# Substitutions in an antibody Fv against MJ0327

The target was the uncharacterized protein MJ0327 from *Methanocaldococcus jannaschii*.

Target sequence: MINMKVAISMDVDKISNSFEDCKYFLIVRIDDNEVKSTKVIFNDESGKKSIVKENVNAIICKNISEENYKKFSKKIEIYHAEGDDVDKNISLFIEGELSKISNP

Starting Fv, numbered sequentially along each chain: VH: EVQLVQSGAEVKKPGASVKVSCKASGYTFTDSPIHWVRQAPGQGLEWIGYIYPKGGYTTYRRKFQGRVTMTADTSTSTVYMELSSLRSEDTAVYYCARDTGGNERRGEFDYWGQGTLVTVSS VL: DVQVTQSPSSLSASVGDRVTITCRSSQSKYKIFSIKYLSWYLHKPGKAPQLLIYETSTRASGVPDRFSGSGSGTDFTLTISSLQPEDFATYYCQQAYLDIFTFGQGTKVEIK

Predicted complex (target, then binder):
């Protein structure tokens, strides 16, 4: 993977059960199959606008509403998290082993 | 220039609650999380949790979940930490600290309050 | 929970000595990130803690060059290249991982 940005919906140290109600978004930049940087965007109205402005290539979440799926899926690939471990899910994403969400 | 000014020392009985204030100045209050950290006598620093004043989002260390509540008043640029069901082990100096991360909380506490001694006498 | 362990718990040293304090995290998540979110603080009795080092190796504003940080993975080091009398304090590392913030237990540095 080269120059990829991934948004992950988070609660504390775990992937959230809900994209809409997560505590924050972890933005992970991946280049040359390595994590190069991260940043945190708190989930408020400003944070949701910032996610759009971040131009992420992918979202990793457990569950996403139909409304948000339609909003983001036009330009962003949305992947289903396998469990709630961030490290595992990023590794699976880099290796191309996460399944896409095609219809919430 | 950046200042965090805390409320004065408190003496409490076991089972009571305490509410410590932290008034921020010299920066845009809603842009930075405020963390609470305590030090009991003879012990190290212990992180309690944080509040992000924009939106009021909070996270608490697991051992304090259910006993701690953090709130923010944007009109006075003040955060509050309330700790309930006090025990003698809660005797400590309580600090507030600003996270430099803005919207991106990073755990880099560049400015600290002066500390508030809370004594829980049995 | 993440545990962060400092070594040693205390030490005594002379002015001019090189002092090394280590910090080890029980969290293996570092393998995902090339960024090191580990900070070092100095704490003197009666004063608020003071940020010394952030992001493993970056000195905070006004911190003398004798303080340096390094490390990777789960192992991190604070070095004081030439100990000064004003360096008597307790030093803490602190790890930020996701929404969790953990202090080490502290290292008390006493000047002989």
């Amino acid at each position: 993977m080269i120059n990829m940005k991934v948004a992950i919906s988070m609660d504390v140290d775990k992937i959230s059960n809900s994209f809409e109600d997560c505590k924050y978004f972890l933005i992970v930049r991946i280049d040359d199959n390595e994590v190069k940087s991260t940043k945190v965007i708190f989930n408020d109205e400003s944070g949701k606008k910032s996610i759009v402005k971040e131009n992420v290539n992918a979202i990793i979440c457990k569950n996403i509403s139909e409304e948000n799926y339609k909003k983001f899926s036009k330009k962003i690939e949305i992947y289903h998290a396998e469990g709630d471990d961030v490290d595992k899910n990023i590794s699976l994403f880099i290796e191309g082993e996460l399944s896409k969400i095609s219809n919430p | 220039e950046v200042q965090l000014v805390q409320s004065g020392a408190e003496v409490k009985k076991p089972g009571a609650s305490v509410k410590v204030s932290c008034k921020a100045s010299g920066y845009t209050f809603t842009d930075s999380p405020i963390h609470w950290v305590r030090q009991a006598p003879g012990q190290g620093l212990e992180w309690i949790g944080y509040i992000y004043p924009k939106g009021g989002y909070t996270t608490y260390r697991r051992k304090f979940q259910g006993r701690v509540t953090m709130t923010a008043d944007t009109s006075t640029s003040t955060v509050y930490m309330e700790l309930s069901s006090l025990r003698s082990e809660d005797t400590a100096v309580y600090y507030c600290a600003r996270d430099t991360g803005g919207n991106e909380r990073r755990g880099e506490f560049d400015y600290w309050g002066q500390g508030t001694l809370v004594t829980v006498s049995s | 929970d993440v545990q962060v362990t400092q070594s040693p718990s205390s030490l005594s040293a002379s002015v001019g000595d090189r002092v090394t304090i280590t910090c080890r995290s029980s969290q293996s998540k570092y393998k995902i990130f090339s960024i090191k979110y580990l900070s070092w603080y100095l704490h003197k009795p009666g004063k608020a803690p003071q940020l010394l080092i952030y992001e493993t190796s970056t000195r905070a504003s006004g911190v003398p060059d004798r303080f340096s940080g390094s490390g990777s993975g789960t192992d991190f080091t604070l070095t004081i290249s030439s100990l000064q009398p004003e360096d008597f304090a307790t030093y803490y590392c602190q790890q930020a991982y996701l929404d969790i913030f953990t202090f080490g237990q502290g290292t008390k540095v006493e000047i002989k």

All structures and binding effects described here came from a predictive model, not from experiments.

## The CDR3 loops and the target's strands

Round 1 changed VH Arg105 to Pro, and predicted binding was probably reduced. Arginine had rested against target Val40 and Phe42, whereas proline kept only Phe42. The Fv shifted, and VH Glu104 stopped packing against target Lys39. Proline's rigid ring may have kept the loop from following this strand.

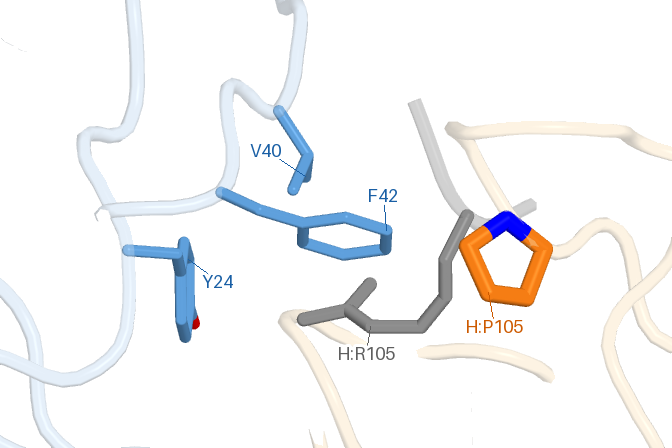
VH Arg105 to Pro, with the old side chain gray, the new one orange, and target Tyr24, Val40 and Phe42 blue. Here and below, any dashes link polar atoms that lie close in one sampled model; the description keeps to bonds found in a majority of the models.

Round 2 combined VL Ile35 to Lys, Leu98 to Asn and Asp99 to Leu, and was predicted to be severely damaging. The original residues had touched target Ser37, the Met10/Asp13/Leu26 patch and Val12/Tyr24, respectively. Polar asparagine plausibly suited that largely hydrophobic patch poorly, but no reliable complex emerged to show it. The starting Fv remained the parent sequence.

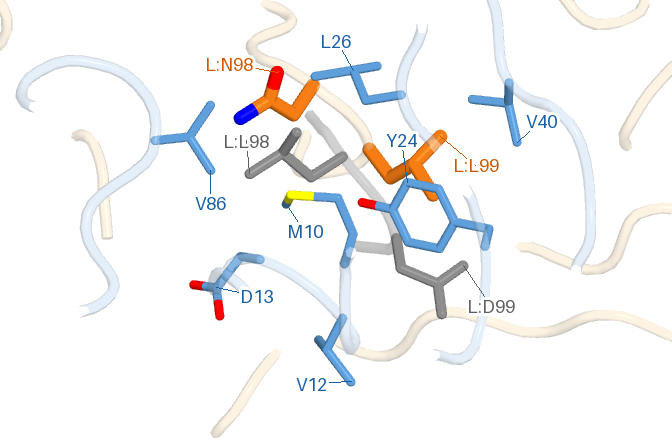
VL Leu98 to Asn and Asp99 to Leu, with target Met10, Val12, Tyr24 and Leu26.

In round 3, VH Tyr52 to Trp, VH Arg105 to Val and VL Ile100 to Arg were together expected to enhance affinity, and all entered the parent sequence. Tryptophan kept target Phe42 and also reached Asp44, while VL Arg100 only grazed target Val12. VH Val105 and Asn103 gained backbone hydrogen bonds to the backbones of target Val40 and Phe42. This strand-like pairing, which suits β-branched valine, may have contributed.

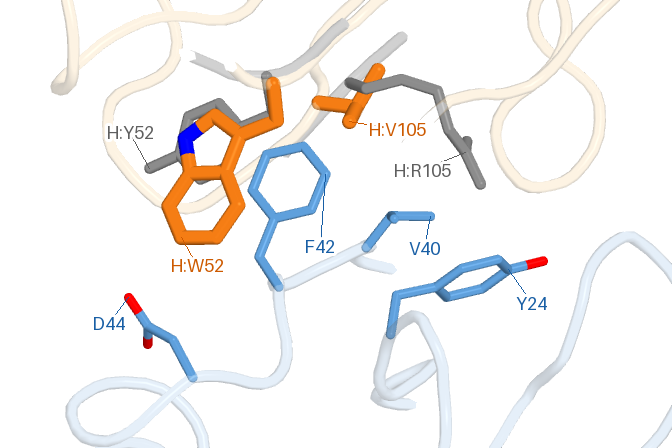
VH Arg105 to Val and Tyr52 to Trp, with target Val40, Phe42 and Asp44.

Round 4 tried VH Asn103 to Trp, VL Tyr30 to Ser and VL Asp99 to Met, which were predicted to diminish binding and were dropped. The backbone bond from VH position 103 moved from target Phe42 to Val40, suggesting that the loop had slipped. Methionine added target Leu26, but in the shifted complex VH Pro33 and Tyr50 both left target Phe42.

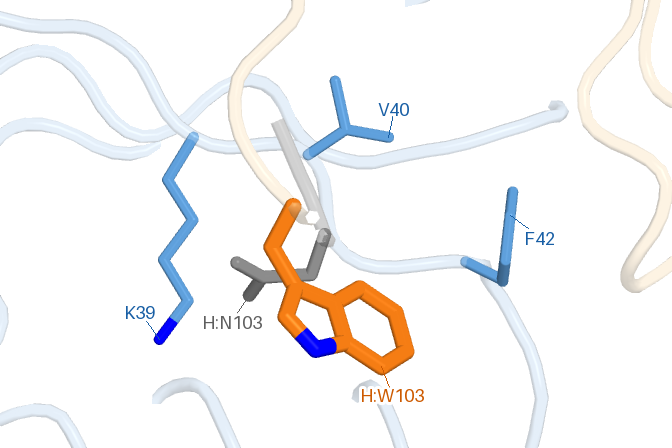
VH Asn103 to Trp near target Lys39, Val40 and Phe42, with the old binder overlaid on the new pose.

With VH Glu104 to Tyr, VH Val105 to Met and VL Ile35 to Trp in round 5, predicted binding was reduced, so the parent sequence stayed. Tryptophan found target Val35, Asp87 and Ile90, but the Fv moved. Methionine lacked valine's backbone bond to target Val40, and VH positions 33, 52 and 105 all lost target Phe42. Those losses apparently outweighed the gains.

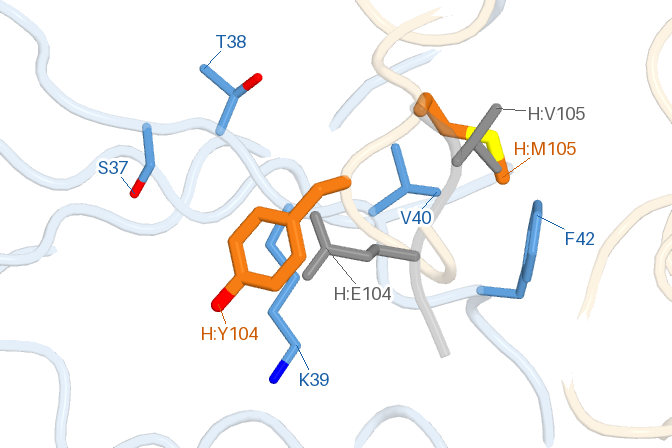
VH Glu104 to Tyr and Val105 to Met near target Lys39, Val40 and Phe42, with the old binder overlaid on the new pose.

## Around target Phe42 and Asp44

Round 6 made one substitution, VH Trp52 to Arg, which was predicted to boost binding and was kept. Arginine still lay against target Phe42 but turned a simple contact with Asp44 into a salt bridge. Charge pairing was the likely benefit, even though VH Glu104 now sat near the similarly charged target Glu54.

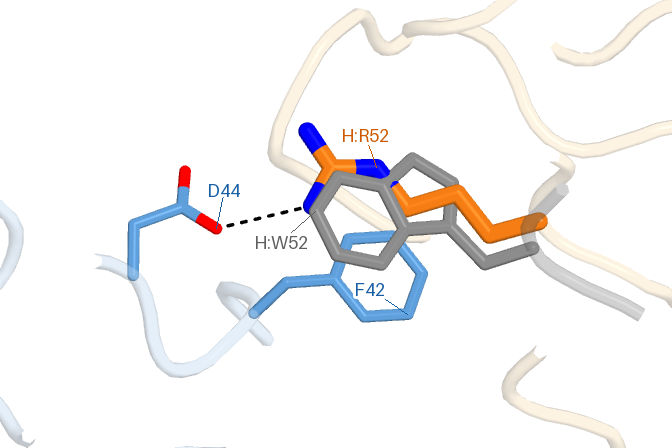
VH Trp52 to Arg, with target Phe42 and Asp44.

Round 7 brought VH Tyr50 to Ile, VH Asn103 to Tyr and VL Asp99 to Phe, a set that was expected to reduce affinity and was discarded. The new tyrosine hydrogen-bonded to target Glu54 and the phenylalanine reached target Phe42, but isoleucine scarcely met that ring. Losing the aromatic packing of VH Tyr50 may have cost more than the additions returned.

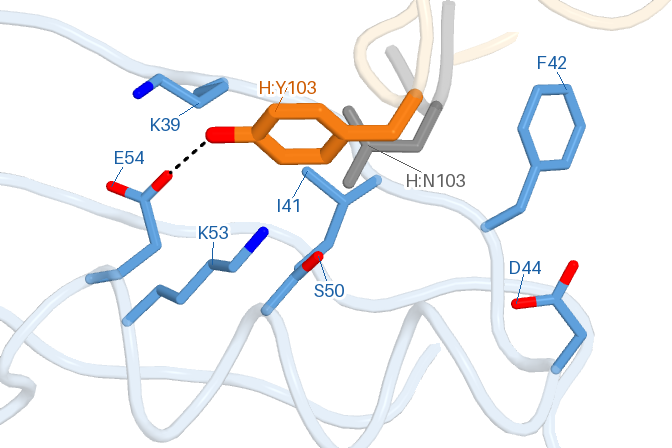
VH Asn103 to Tyr, with target Ile41, Phe42, Ser50 and Glu54.

After VH Asn103 to Gly, VH Val105 to Ile and VL Tyr30 to Ser in round 8, predicted binding was slightly improved, and all three were carried forward. Both VH positions retained their backbone bonds. Serine hydrogen-bonded to target Asp87, where tyrosine had lacked a stable partner, and VH Thr58 and Thr59 gained bonds to target Lys23. These polar additions could account for the small gain.

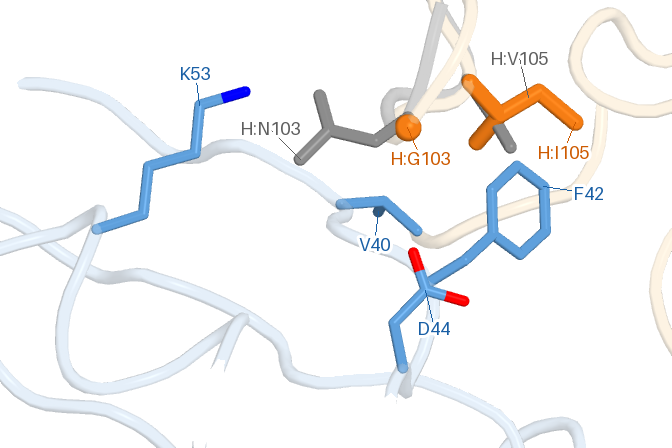
VH Val105 to Ile and Asn103 to Gly, with target Val40, Phe42 and Asp44.

Round 9 introduced VH Pro33 to Ala, Arg52 to Tyr and Gly55 to Lys. The combination was predicted to be slightly advantageous and became the parent sequence. Alanine and tyrosine both kept target Phe42. Arginine's salt bridge to target Asp44 gave way to a hydrogen bond, while VH Lys54 and Lys55 settled against that aspartate, perhaps compensating for the removed charge.

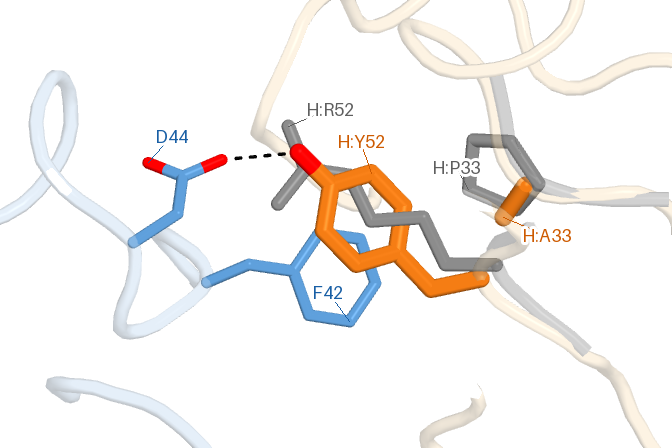
VH Arg52 to Tyr and Pro33 to Ala, with target Phe42 and Asp44.

Round 10 reverted VH Ala33 to Pro, and predicted binding was essentially unchanged. Either small, nonpolar residue contacted target Phe42, implying that the previous gain owed more to VH positions 52 and 55. Alanine stayed.

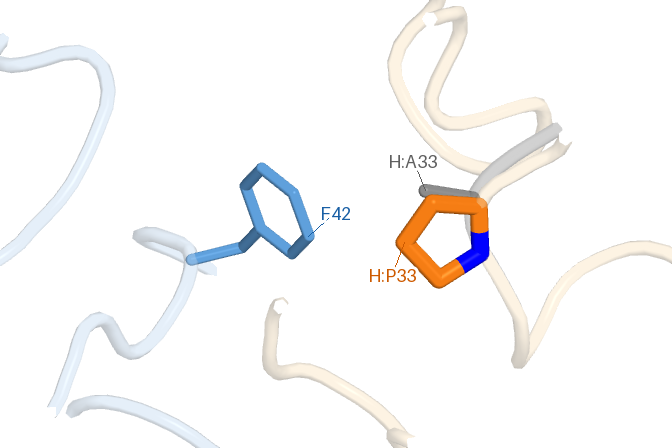
VH Ala33 to Pro, with target Phe42.

## The helix around target Asp87 and the nearby strands

In round 11, VH Tyr50 to Trp, VH Glu104 to Met and VL Ile32 to Tyr were predicted to be damaging and were not kept. Isoleucine had nestled against target Val86 and Ile90, whereas the bulkier tyrosine lay farther along, at Ser91, Ile94 and Glu95. Methionine lost target Lys39, and both VH Lys54 and Lys55 stopped packing against target Asp44. The larger rings may have forced the accompanying shift in pose.

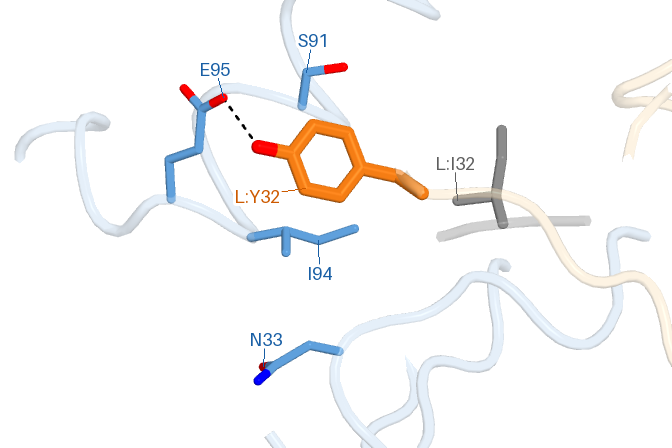
VL Ile32 to Tyr near target Ser91, Ile94 and Glu95, with the old binder overlaid on the new pose.

Round 12 tested VH Ala33 to Val, VH Gly103 to Arg and VL Tyr37 to His, which were predicted to be tolerated without benefit, leaving the parent sequence in place. Valine kept target Phe42, and histidine preserved the bond to the target Thr38 backbone. Arginine formed a salt bridge with target Asp44, but VH Lys54 and Lys55 lost their packing there, possibly an even trade.

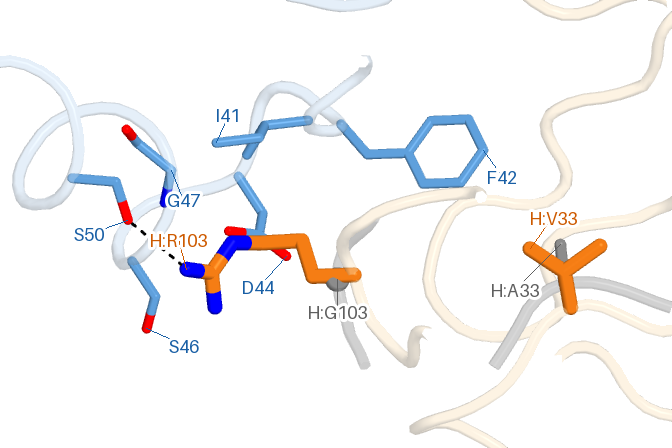
VH Gly103 to Arg and Ala33 to Val, with target Ile41, Phe42, Asp44 and Ser50.

VH Ile105 to Arg, VH Glu108 to Leu and VL Arg100 to Ile left predicted binding about the same in round 13 and were not adopted. VH position 108 had no lasting contact either way, and VL Ile100 leaned on target Val12. VH Arg105 preserved both the packing and the backbone bond at target Val40, so that pairing did not require β-branching.

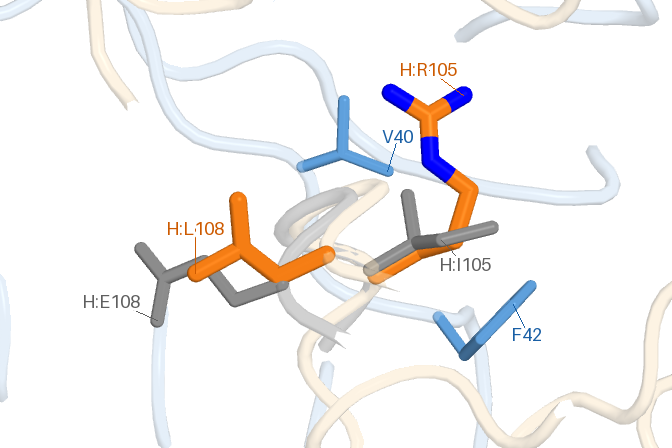
VH Ile105 to Arg and Glu108 to Leu, with target Val40 and Phe42.

Round 14 combined VH Ala33 to Ser, VH Tyr52 to Asn and VL Ile32 to Pro, which were expected to reduce affinity and were dropped. The Fv shifted, serine lost target Phe42, and asparagine lacked tyrosine's bond to target Asp44. Proline exchanged target Val86 and Ile90 for Lys88 and lost the backbone bond to Asp87, plausibly because it has no amide hydrogen to donate.

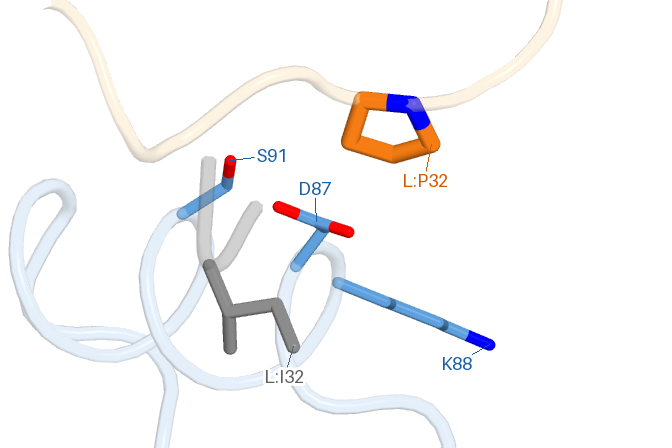
VL Ile32 to Pro near target Asp87, Lys88 and Ser91, with the old binder overlaid on the new pose.

Round 15 changed only VL Ile32 to Val, which was predicted to be roughly neutral, so isoleucine stayed. Valine touched target Leu26 instead of Val86 and Ile90 but kept the backbone bond to Asp87. That bond may have mattered more than the exact hydrophobic partner.

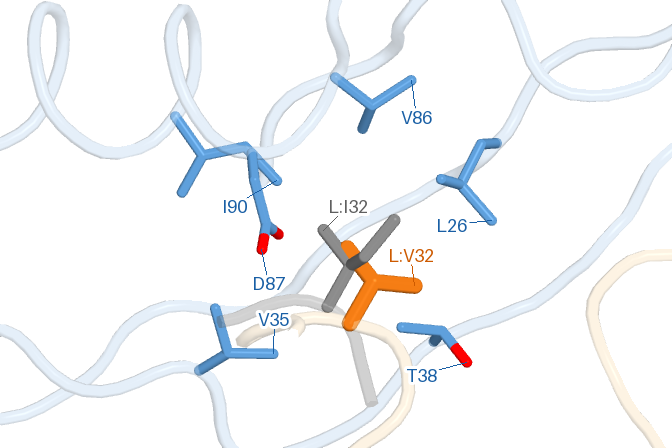
VL Ile32 to Val, with target Leu26, Val86, Asp87 and Ile90.

## The whole interface

The best design came from round 9, with predicted binding greatly improved over the start. Its net substitutions were VH Pro33 to Ala, Gly55 to Lys, Asn103 to Gly and Arg105 to Ile, plus VL Tyr30 to Ser and Ile100 to Arg.

Final sequence: VH: EVQLVQSGAEVKKPGASVKVSCKASGYTFTDSAIHWVRQAPGQGLEWIGYIYPKKGYTTYRRKFQGRVTMTADTSTSTVYMELSSLRSEDTAVYYCARDTGGGEIRGEFDYWGQGTLVTVSS VL: DVQVTQSPSSLSASVGDRVTITCRSSQSKSKIFSIKYLSWYLHKPGKAPQLLIYETSTRASGVPDRFSGSGSGTDFTLTISSLQPEDFATYYCQQAYLDRFTFGQGTKVEIK

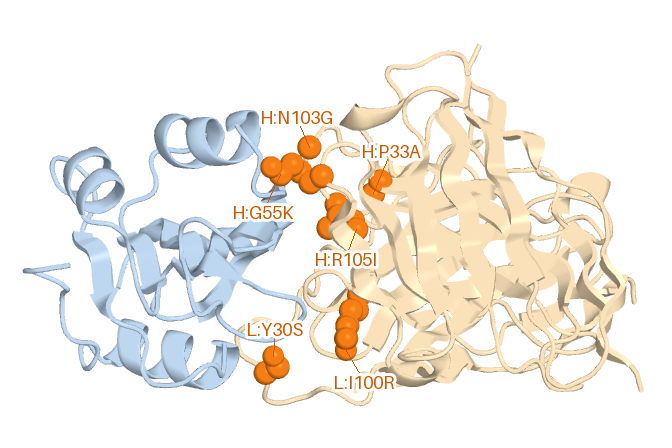
The final complex, with the target pale blue, the binder pale orange and side chains that differ from the start as orange spheres.

The predictions favored surrounding target Phe42 with a small nonpolar residue at VH 33, tyrosine at VH 50 and a long or aromatic side chain at VH 52, while offering target Asp44 positive charges and hydrogen-bond donors. VH 103 and 105 accepted several side chains when their backbones stayed paired with target Phe42 and Val40. In VL, the favored arrangement had Ser30, Tyr97 and the backbone of an aliphatic residue 32 bonding to target Asp87, with VL Leu98 covering target Met10 and Leu26.

The predictions argued against proline at VH 105 or VL 32, hydrophobic replacements for VL Asp99, and replacing VH Tyr50 or Glu104, although most of these were tested only in combination. Extra bulk often added contacts without improving predicted binding, and no variant that shifted the pose was favored.